# Nanobody variants against a bacterial zinc-binding protein

Target, a bacterial zinc-binding protein or possibly one domain of it: MSEKKSCCCSAAPKLLFACSGGADVGALADQVARKLTADGVAKMFCLAGIGGRVSGILKTTEAASKIVAIDGCPLNCARKSLEEAGFTDFGHVQLADLGFKKGESPVTEERVMTAAMAVAPHFANLS

Starting nanobody, numbered sequentially along the chain: EVQLVESGGGVVQPGGSLRLSCVASRIITEFSIFAWYRQTPGNQRDWLATIINPRIINYADSVKGRFTVSRDNAKNTVYLQMNSLRPEDTALYYCRDVLTKYWGQGTLVTVSS

Predicted starting complex, target first:
Amino acid sequence: MSEKKSCCCSAAPKLLFACSGGADVGALADQVARKLTADGVAKMFCLAGIGGRVSGILKTTEAASKIVAIDGCPLNCARKSLEEAGFTDFGHVQLADLGFKKGESPVTEERVMTAAMAVAPHFANLS
Amino acid sequence: EVQLVESGGGVVQPGGSLRLSCVASRIITEFSIFAWYRQTPGNQRDWLATIINPRIINYADSVKGRFTVSRDNAKNTVYLQMNSLRPEDTALYYCRDVLTKYWGQGTLVTVSS
């Protein structure tokens, strides 16, 4: 006889979007999002799906309890992609504000940890 | 709304020292992240340093070893200690609340004989 279990209540996901650009700082943004996912802080989600208006990605993002965009590139591709898709209430971390300069910030464990510590507070609703 | 007020600027001789303060209108917590920038006329603001937490502070190469950032959460204040000042350090100095993106009004530092 199968056991009935209550469905979990609407625990909306906490989502990360990284620019994941080709430069070292884009790789750093990517690795930070993956680290925070592995650590259980949030779930890295697909920025390309935002840009492509993929229905399931948009629906999940609309339901998120918290959204954070991480940009390594000064063009702010993650932030702009979310804005163009109609999302206005999200945290934003630009790695340049942490001192990570394009071309001078190869991915290292220390840099990933440092940047992760700057991103994590956005999920604690600090305002 | 967050307000940041820089102070401590002034005129100092080359080789001298100066300590800038940035007082935040909100309570500074372990999650607060602040940066210092400076700007000369006609130029973009140059990043100098970011304090992510009391143990993790990044510095621009141009000021590393001469400038030190610290914070006193009880006073809602971030400090920039500037040593071995040079004429090229003359600028308007800003603090920034990195999480909220707010800027202070700036404090002027002039290094001249």

All structures and binding effects here were computed rather than measured.

## The CDR2 face and its neighbors

Computationally, the binder carrying leucine in place of both Ile33 (CDR1) and Ile52 (CDR2), plus phenylalanine in place of Ile56 (CDR2), bound less well than the parent sequence. The isoleucines had rested against the target's Leu98 and its helical residues Thr114, Met117 and Ala118. The variant had no reliable pose, suggesting that hydrophobicity alone was not enough here.

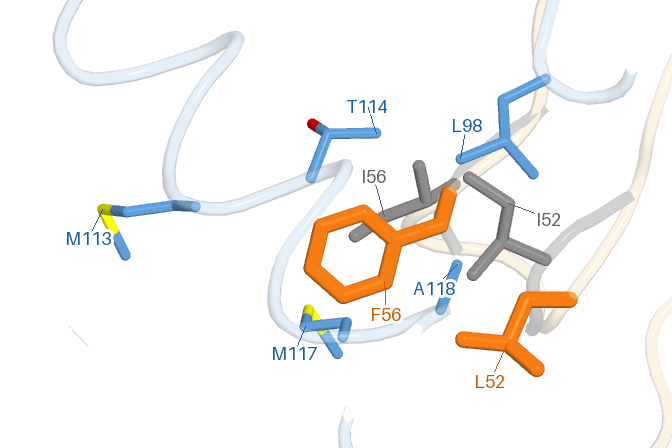
Binder Leu52 and Phe56, overlaid on the parent's pose, are shown near target Leu98, Thr114, Met117 and Ala118, with old side chains gray, new ones orange and target residues blue. These views use one predicted model apiece and draw its polar contacts as dashes; a bond that most other predictions lack is treated as absent in the text.

With tyrosine in place of Thr50 (CDR2), histidine in place of Arg96 and tyrosine in place of Lys101 (both CDR3), predicted affinity fell. All three original residues had engaged the target's Asp97, threonine through a backbone hydrogen bond and the others through salt bridges. No dependable pose emerged, perhaps because that acid lost both positive partners.

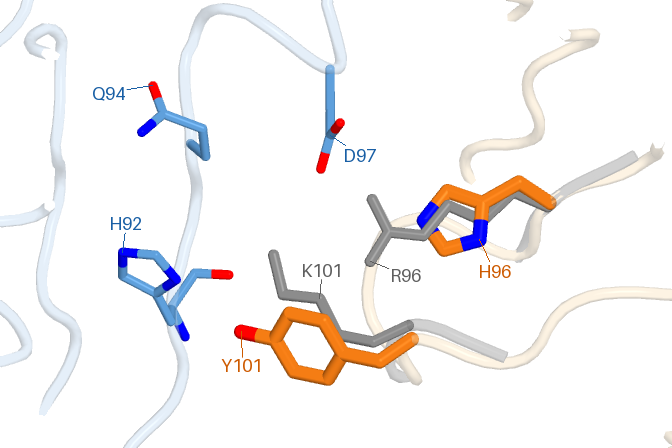
Binder Tyr101 and His96, overlaid on the parent's pose, are shown with target His92, Gln94 and Asp97.

For tyrosine in place of Thr50 and methionine in place of Ile56, modelled binding went down. The binder could not be placed with confidence. Thr50 had sat against the target's Asp97 backbone and Leu98, where an aromatic ring may have lacked room, though methionine could also have contributed.

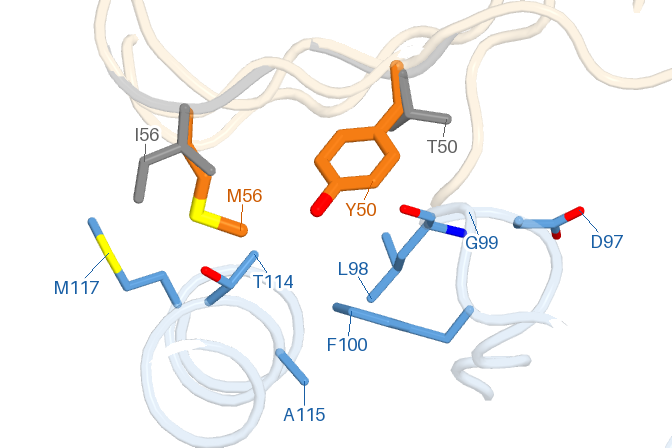
Binder Tyr50 and Met56, overlaid on the parent's pose, are shown with target Asp97, Leu98, Thr114 and Met117.

The variant with lysine in place of Thr50 and serine in place of Leu99 (CDR3) was predicted to be an impaired binder. Its pose was unresolved. A long lysine was unlikely to reproduce threonine's short hydrogen bond, and serine offered less surface than the leucine that had lain against the target's His122.

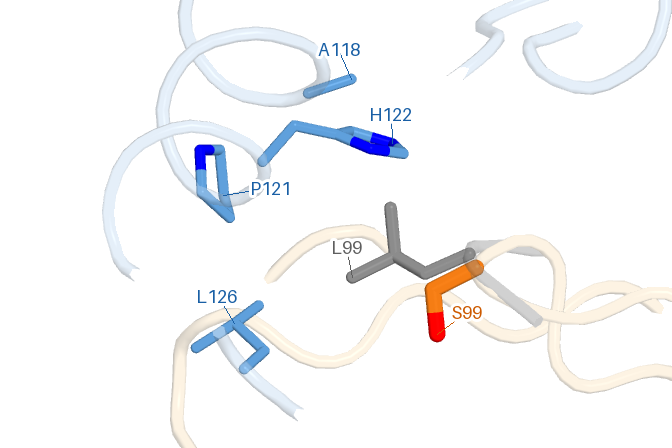
Binder Ser99, overlaid on the parent's pose, is shown with target Ala118, Pro121, His122 and Leu126.

The binder carrying asparagine in place of Ile33 and leucine in place of Ile52 compared unfavorably with the parent sequence in the predictions. Both isoleucines had contacted the target's Ala118. With no trustworthy pose, either the polar amide or leucine's different branching could have been responsible.

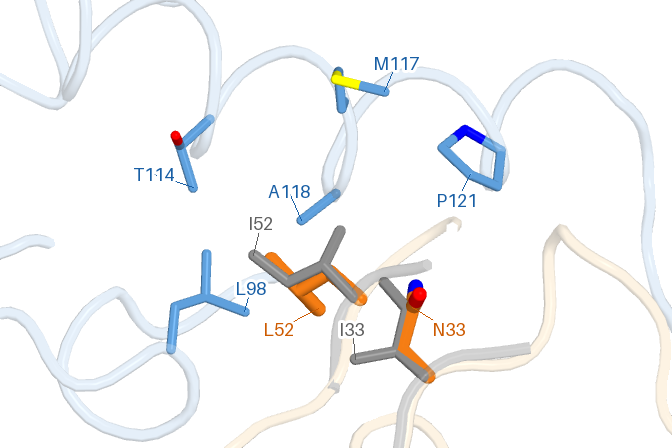
Binder Leu52 and Asn33, overlaid on the parent's pose, are shown with target Leu98, Met117 and Ala118.

With valine in place of Ile33 and leucine in place of Ile52, computed affinity dropped. Even these conservative changes left the pose uncertain. Leu52 had now failed alongside three different residues at binder position 33, which cast suspicion on it without isolating it.

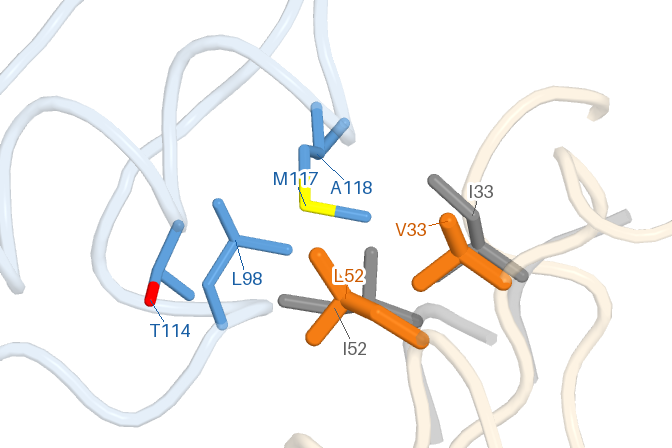
Binder Leu52 and Val33 are shown with target Leu98, Thr114, Met117 and Ala118.

## The target's helical face and the Asp97–Leu98 segment

For serine in place of Asn58 (CDR2) and isoleucine in place of Leu99, predicted binding declined. Asn58 had hydrogen-bonded to the backbone of the target's Leu98, which a shorter serine might not reach. Without a credible pose, any effect on the contact with the target's His122 remained unknown.

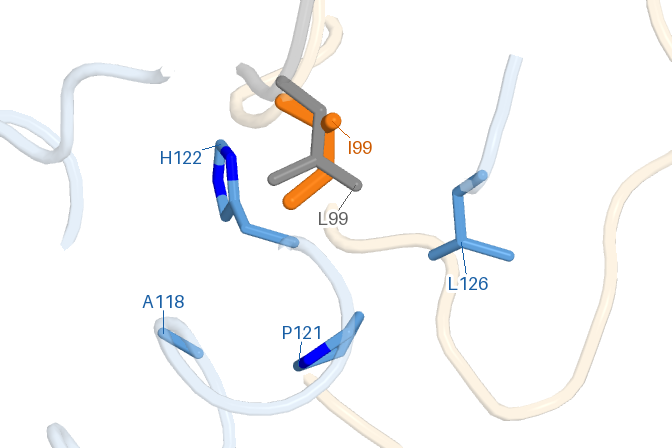
Binder Ile99 is shown with target Ala118, Pro121, His122 and Leu126.

The variant with arginine in place of Ile56 and isoleucine in place of Val98 (CDR3) was predicted to be an improved binder, and became the parent sequence. Arginine kept the packing on the target's Thr114 and Met117 and added a hydrogen bond to Thr114, plausibly helped by its long stem and polar tip. Ile98 leaned on the target's Asp97 as valine had. The binder's Ile52 and Leu99 also gained contacts with the target's Thr114 and Pro121, respectively.

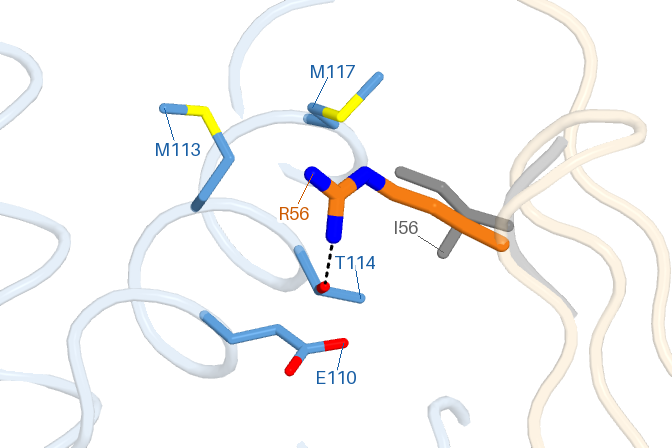
Binder Arg56 is shown with target Glu110, Met113, Thr114 and Met117.

Computationally, the binder carrying glutamine in place of Ile52 and tryptophan in place of Asn58 bound far less well than the parent sequence. No convincing pose was found. The changes put a polar group where isoleucine had met the target's Thr114 and Met117, and a bulky ring where asparagine had bonded to the target's Leu98 backbone. Either could have been disruptive.

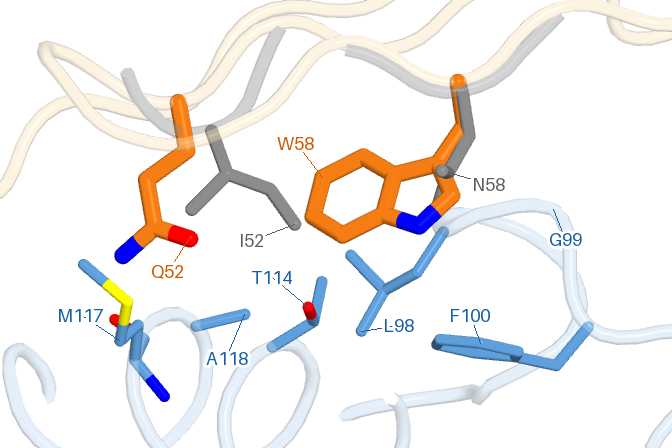
Binder Trp58 and Gln52, overlaid on the parent's pose, are shown with target Leu98, Gly99, Thr114 and Met117.

With threonine in place of both Ile33 and Asn53 (CDR2), and glycine in place of Lys101, predicted affinity rose, and all three changes were carried forward. Thr53 settled against the target's Met117, which asparagine had only grazed. Thr33 touched the target's Ala118 more lightly than isoleucine, and Gly101 gave up lysine's packing and backbone hydrogen bond at the target's His92. The binder's Ile52 shifted from the target's Thr114 to Ala118, and its Leu99 left Pro121. Better seating on the helix may have outweighed the losses.

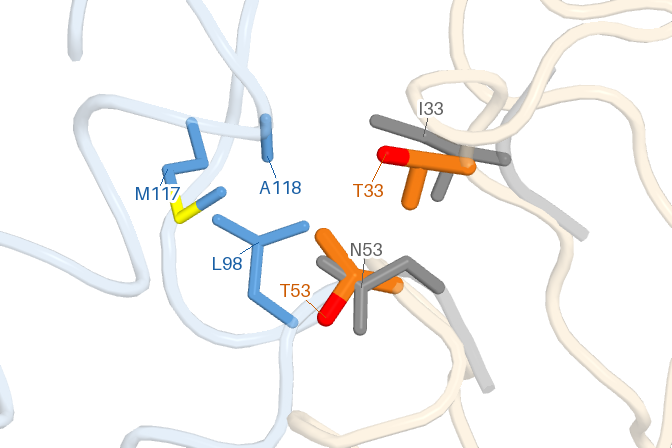
Binder Thr33 and Thr53 are shown with target Leu98, Met117 and Ala118.

## CDR1, CDR3 and the center of the site

For leucine in place of Phe31 (CDR1) and proline in place of Leu99, modelled binding went down sharply. Leu31 brushed the target's Pro121 much as phenylalanine had, and Pro99 still met the target's His122. These contacts did not explain the loss, though proline may have constrained CDR3 unfavorably.

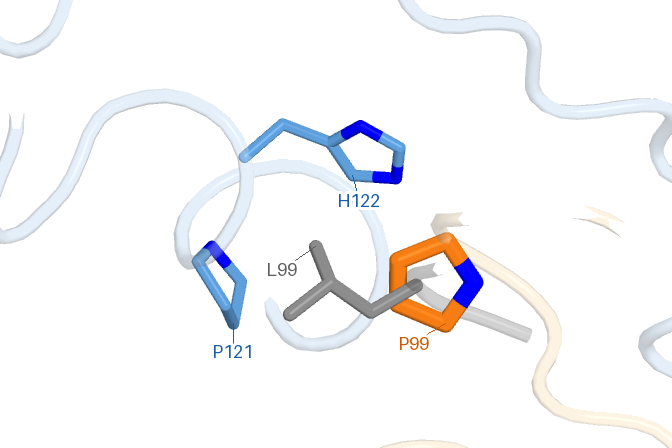
Binder Pro99 is shown with target Pro121 and His122.

The variant with aspartate in place of Thr50 and leucine in place of Ile52 was predicted to be a severely impaired binder. It had no reliable pose. Aspartate would have brought a negative charge near the target's Asp97 without threonine's methyl group for packing, while leucine may have fitted the target's Met117 and Ala118 poorly.

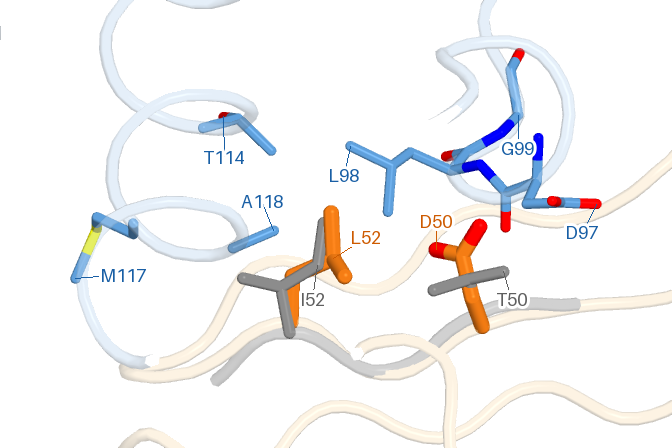
Binder Leu52 and Asp50, overlaid on the parent's pose, are shown with target Asp97, Leu98, Met117 and Ala118.

The binder carrying tyrosine in place of Phe31, threonine in place of Ile98 and glutamine in place of Leu99 was computed to bind more weakly than the parent sequence. Tyr31 and Thr98 turned faint contacts into packing on the target's Pro121 and Asp97, respectively. Gln99 stayed against the target's His122, and the binder's Arg96 added packing on Asp97. The fuller contacts left the decline unexplained.

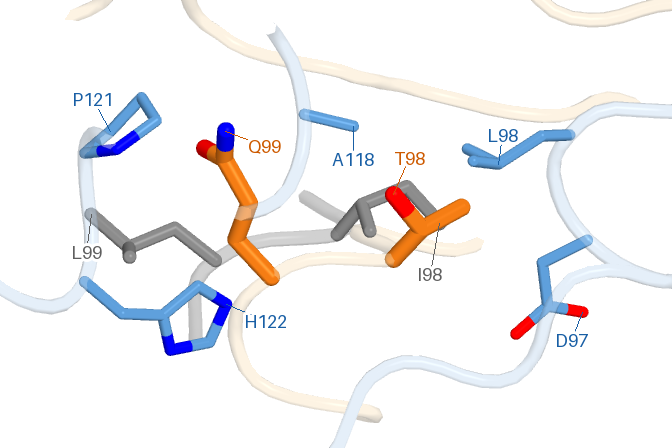
Binder Gln99 and Thr98 are shown with target Asp97, Ala118, Pro121 and His122.

With serine in place of Thr33 and valine in place of Ile98, predicted affinity fell steeply. Each change removed one methyl group. Ser33 lost a faint contact with the target's Leu98, while Val98 rested on the target's Asp97 but no longer brushed Leu98 or His122. The binder's Phe31 and Trp47 gained packing on the target's Pro121 and Leu98, respectively, so the contacts hardly accounted for so large a loss.

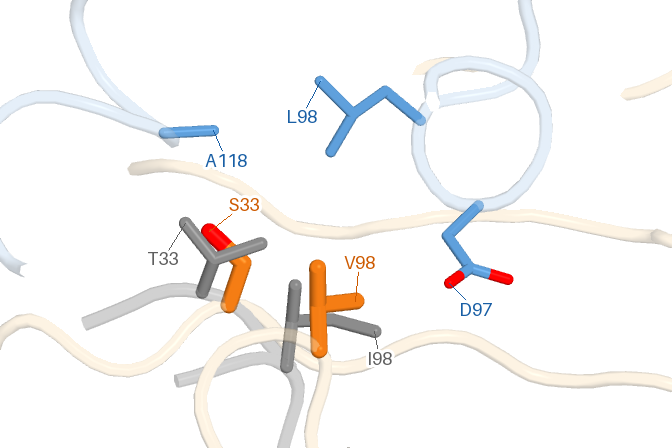
Binder Val98 and Ser33 are shown with target Asp97, Leu98 and Ala118.

For glutamate in place of Phe31 and tryptophan in place of Arg96, computed binding dropped greatly. The pose became uncertain. Tryptophan could not replace arginine's salt bridge to the target's Asp97, a likely cause, although a charge beside the target's nonpolar Pro121 may also have hurt.

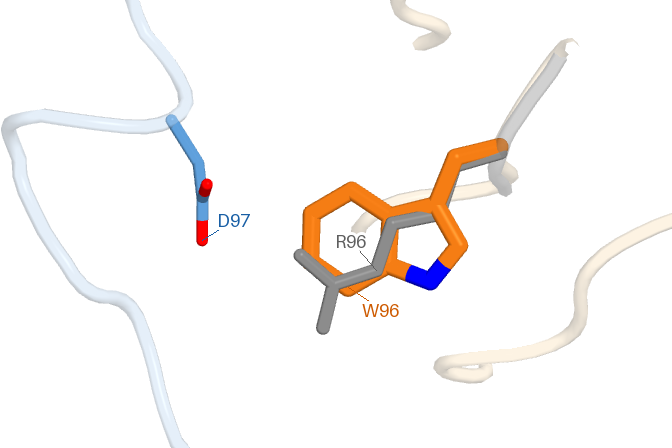
Binder Trp96, overlaid on the parent's pose, is shown with target Asp97.

The variant with leucine in place of Phe31 and tryptophan in place of Leu99 was predicted to be a weaker binder. Leu31 now packed against the target's Pro121, and Trp99 kept the contact with the target's His122, so no lost contact explained the result. The earlier proline variant shared Leu31 and fared worse, suggesting that binder position 99 tolerated bulk better than proline.

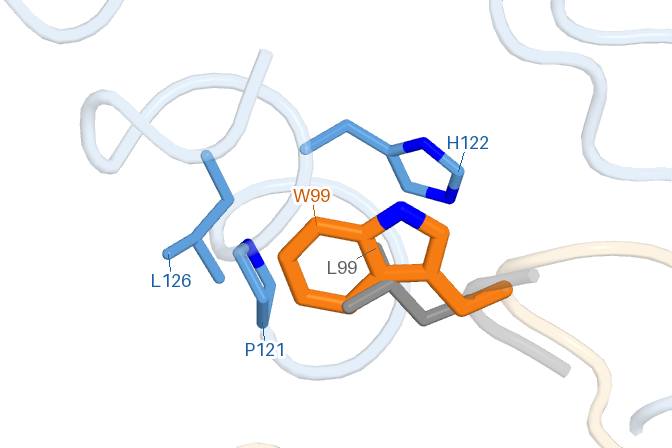
Binder Trp99 is shown with target Pro121, His122 and Leu126.

Computationally, the binder carrying methionine in place of Arg56 and glutamine in place of Ile98 bound less well than the parent sequence. In this parent, arginine had formed a salt bridge with the target's Glu110 as well as its hydrogen bond to Thr114. Methionine lost both but kept the packing on the target's Met113, Thr114 and Met117. Gln98 gained a hydrogen bond to the target's Asp97 backbone, apparently too little to compensate.

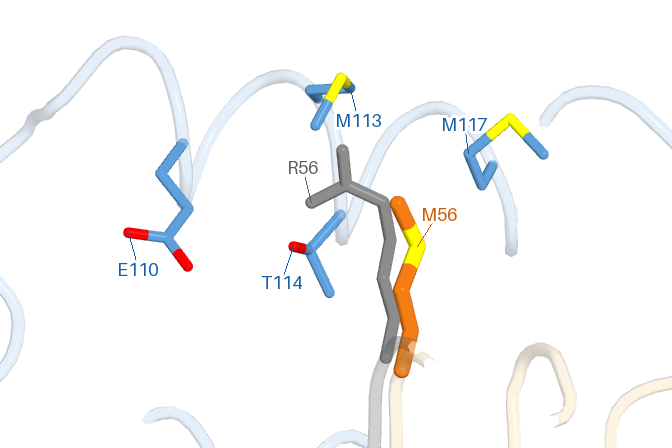
Binder Met56 is shown with target Glu110, Met113, Thr114 and Met117.

With leucine in place of Ile28 (CDR1) and asparagine in place of Leu99, predicted affinity went up, and both changes were kept. Neither residue at binder position 28 had a lasting target contact. Asn99 traded leucine's packing for hydrogen bonds, one to the target's Ala118 backbone and one from its own backbone to the target's His122. The backbone of the binder's Ile98 also bonded to His122. This network was the likelier source of the gain, though neither change was tested alone.

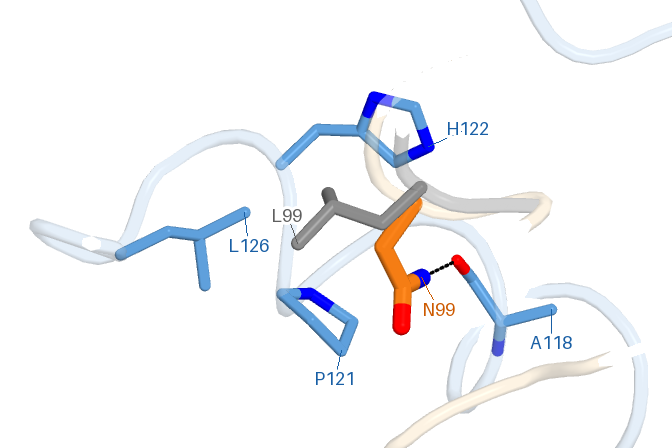
Binder Asn99 is shown with target Ala118, Pro121, His122 and Leu126.

## What this target wants from a binder

That last variant was the best overall, carrying Leu28, Thr33, Thr53, Arg56, Ile98, Asn99 and Gly101. It was predicted to bind far better than the starting nanobody, with moderate confidence in the modelled interface.

Final sequence: EVQLVESGGGVVQPGGSLRLSCVASRILTEFSTFAWYRQTPGNQRDWLATIITPRRINYADSVKGRFTVSRDNAKNTVYLQMNSLRPEDTALYYCRDINTGYWGQGTLVTVSS

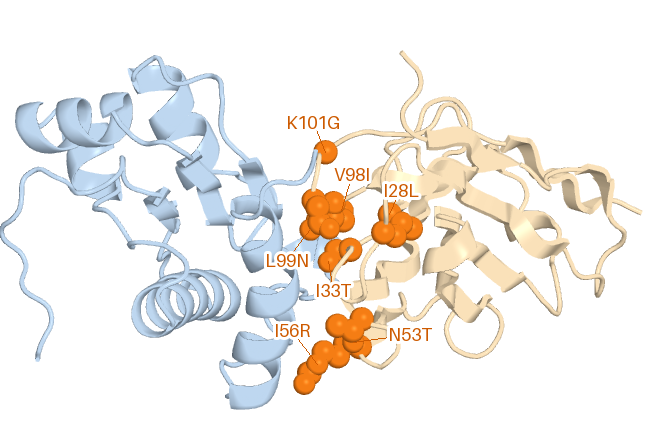
The whole final complex is shown with the target pale blue, the binder pale orange and side chains differing from the start as orange spheres.

Around the target's Asp97 and Leu98, the predictions favored a positive charge and well-placed hydrogen bonds. The binder's Arg96 supplied the salt bridge, while compact, polar Thr50 and Asn58 bonded to the target's backbone. Framework residues Tyr37 and Trp47, never varied, added hydrogen bonds to Asp97.

Along the target's helix from Glu110 to His122, the predictions favored branched side chains for packing, namely the binder's Thr33, Ile52 and Thr53 near the target's Met117 and Ala118. They also favored polar groups at both ends: binder Arg56 reaching the target's Glu110 and Thr114, and binder Asn99, with the Ile98 backbone, bonding around the target's Ala118 and His122. The contact between binder Lys101 and target His92 appeared dispensable.

The predictions argued against replacing the binder's Thr50, Ile52, Asn58 or Arg96, since every variant that did so lacked a reliable pose. Proline at binder position 99 and trimming Thr33 and Ile98 together also fared very poorly, and extra packing on the target's Pro121 did not ensure a gain. Because every variant combined changes, these preferences for individual residues remained inferences.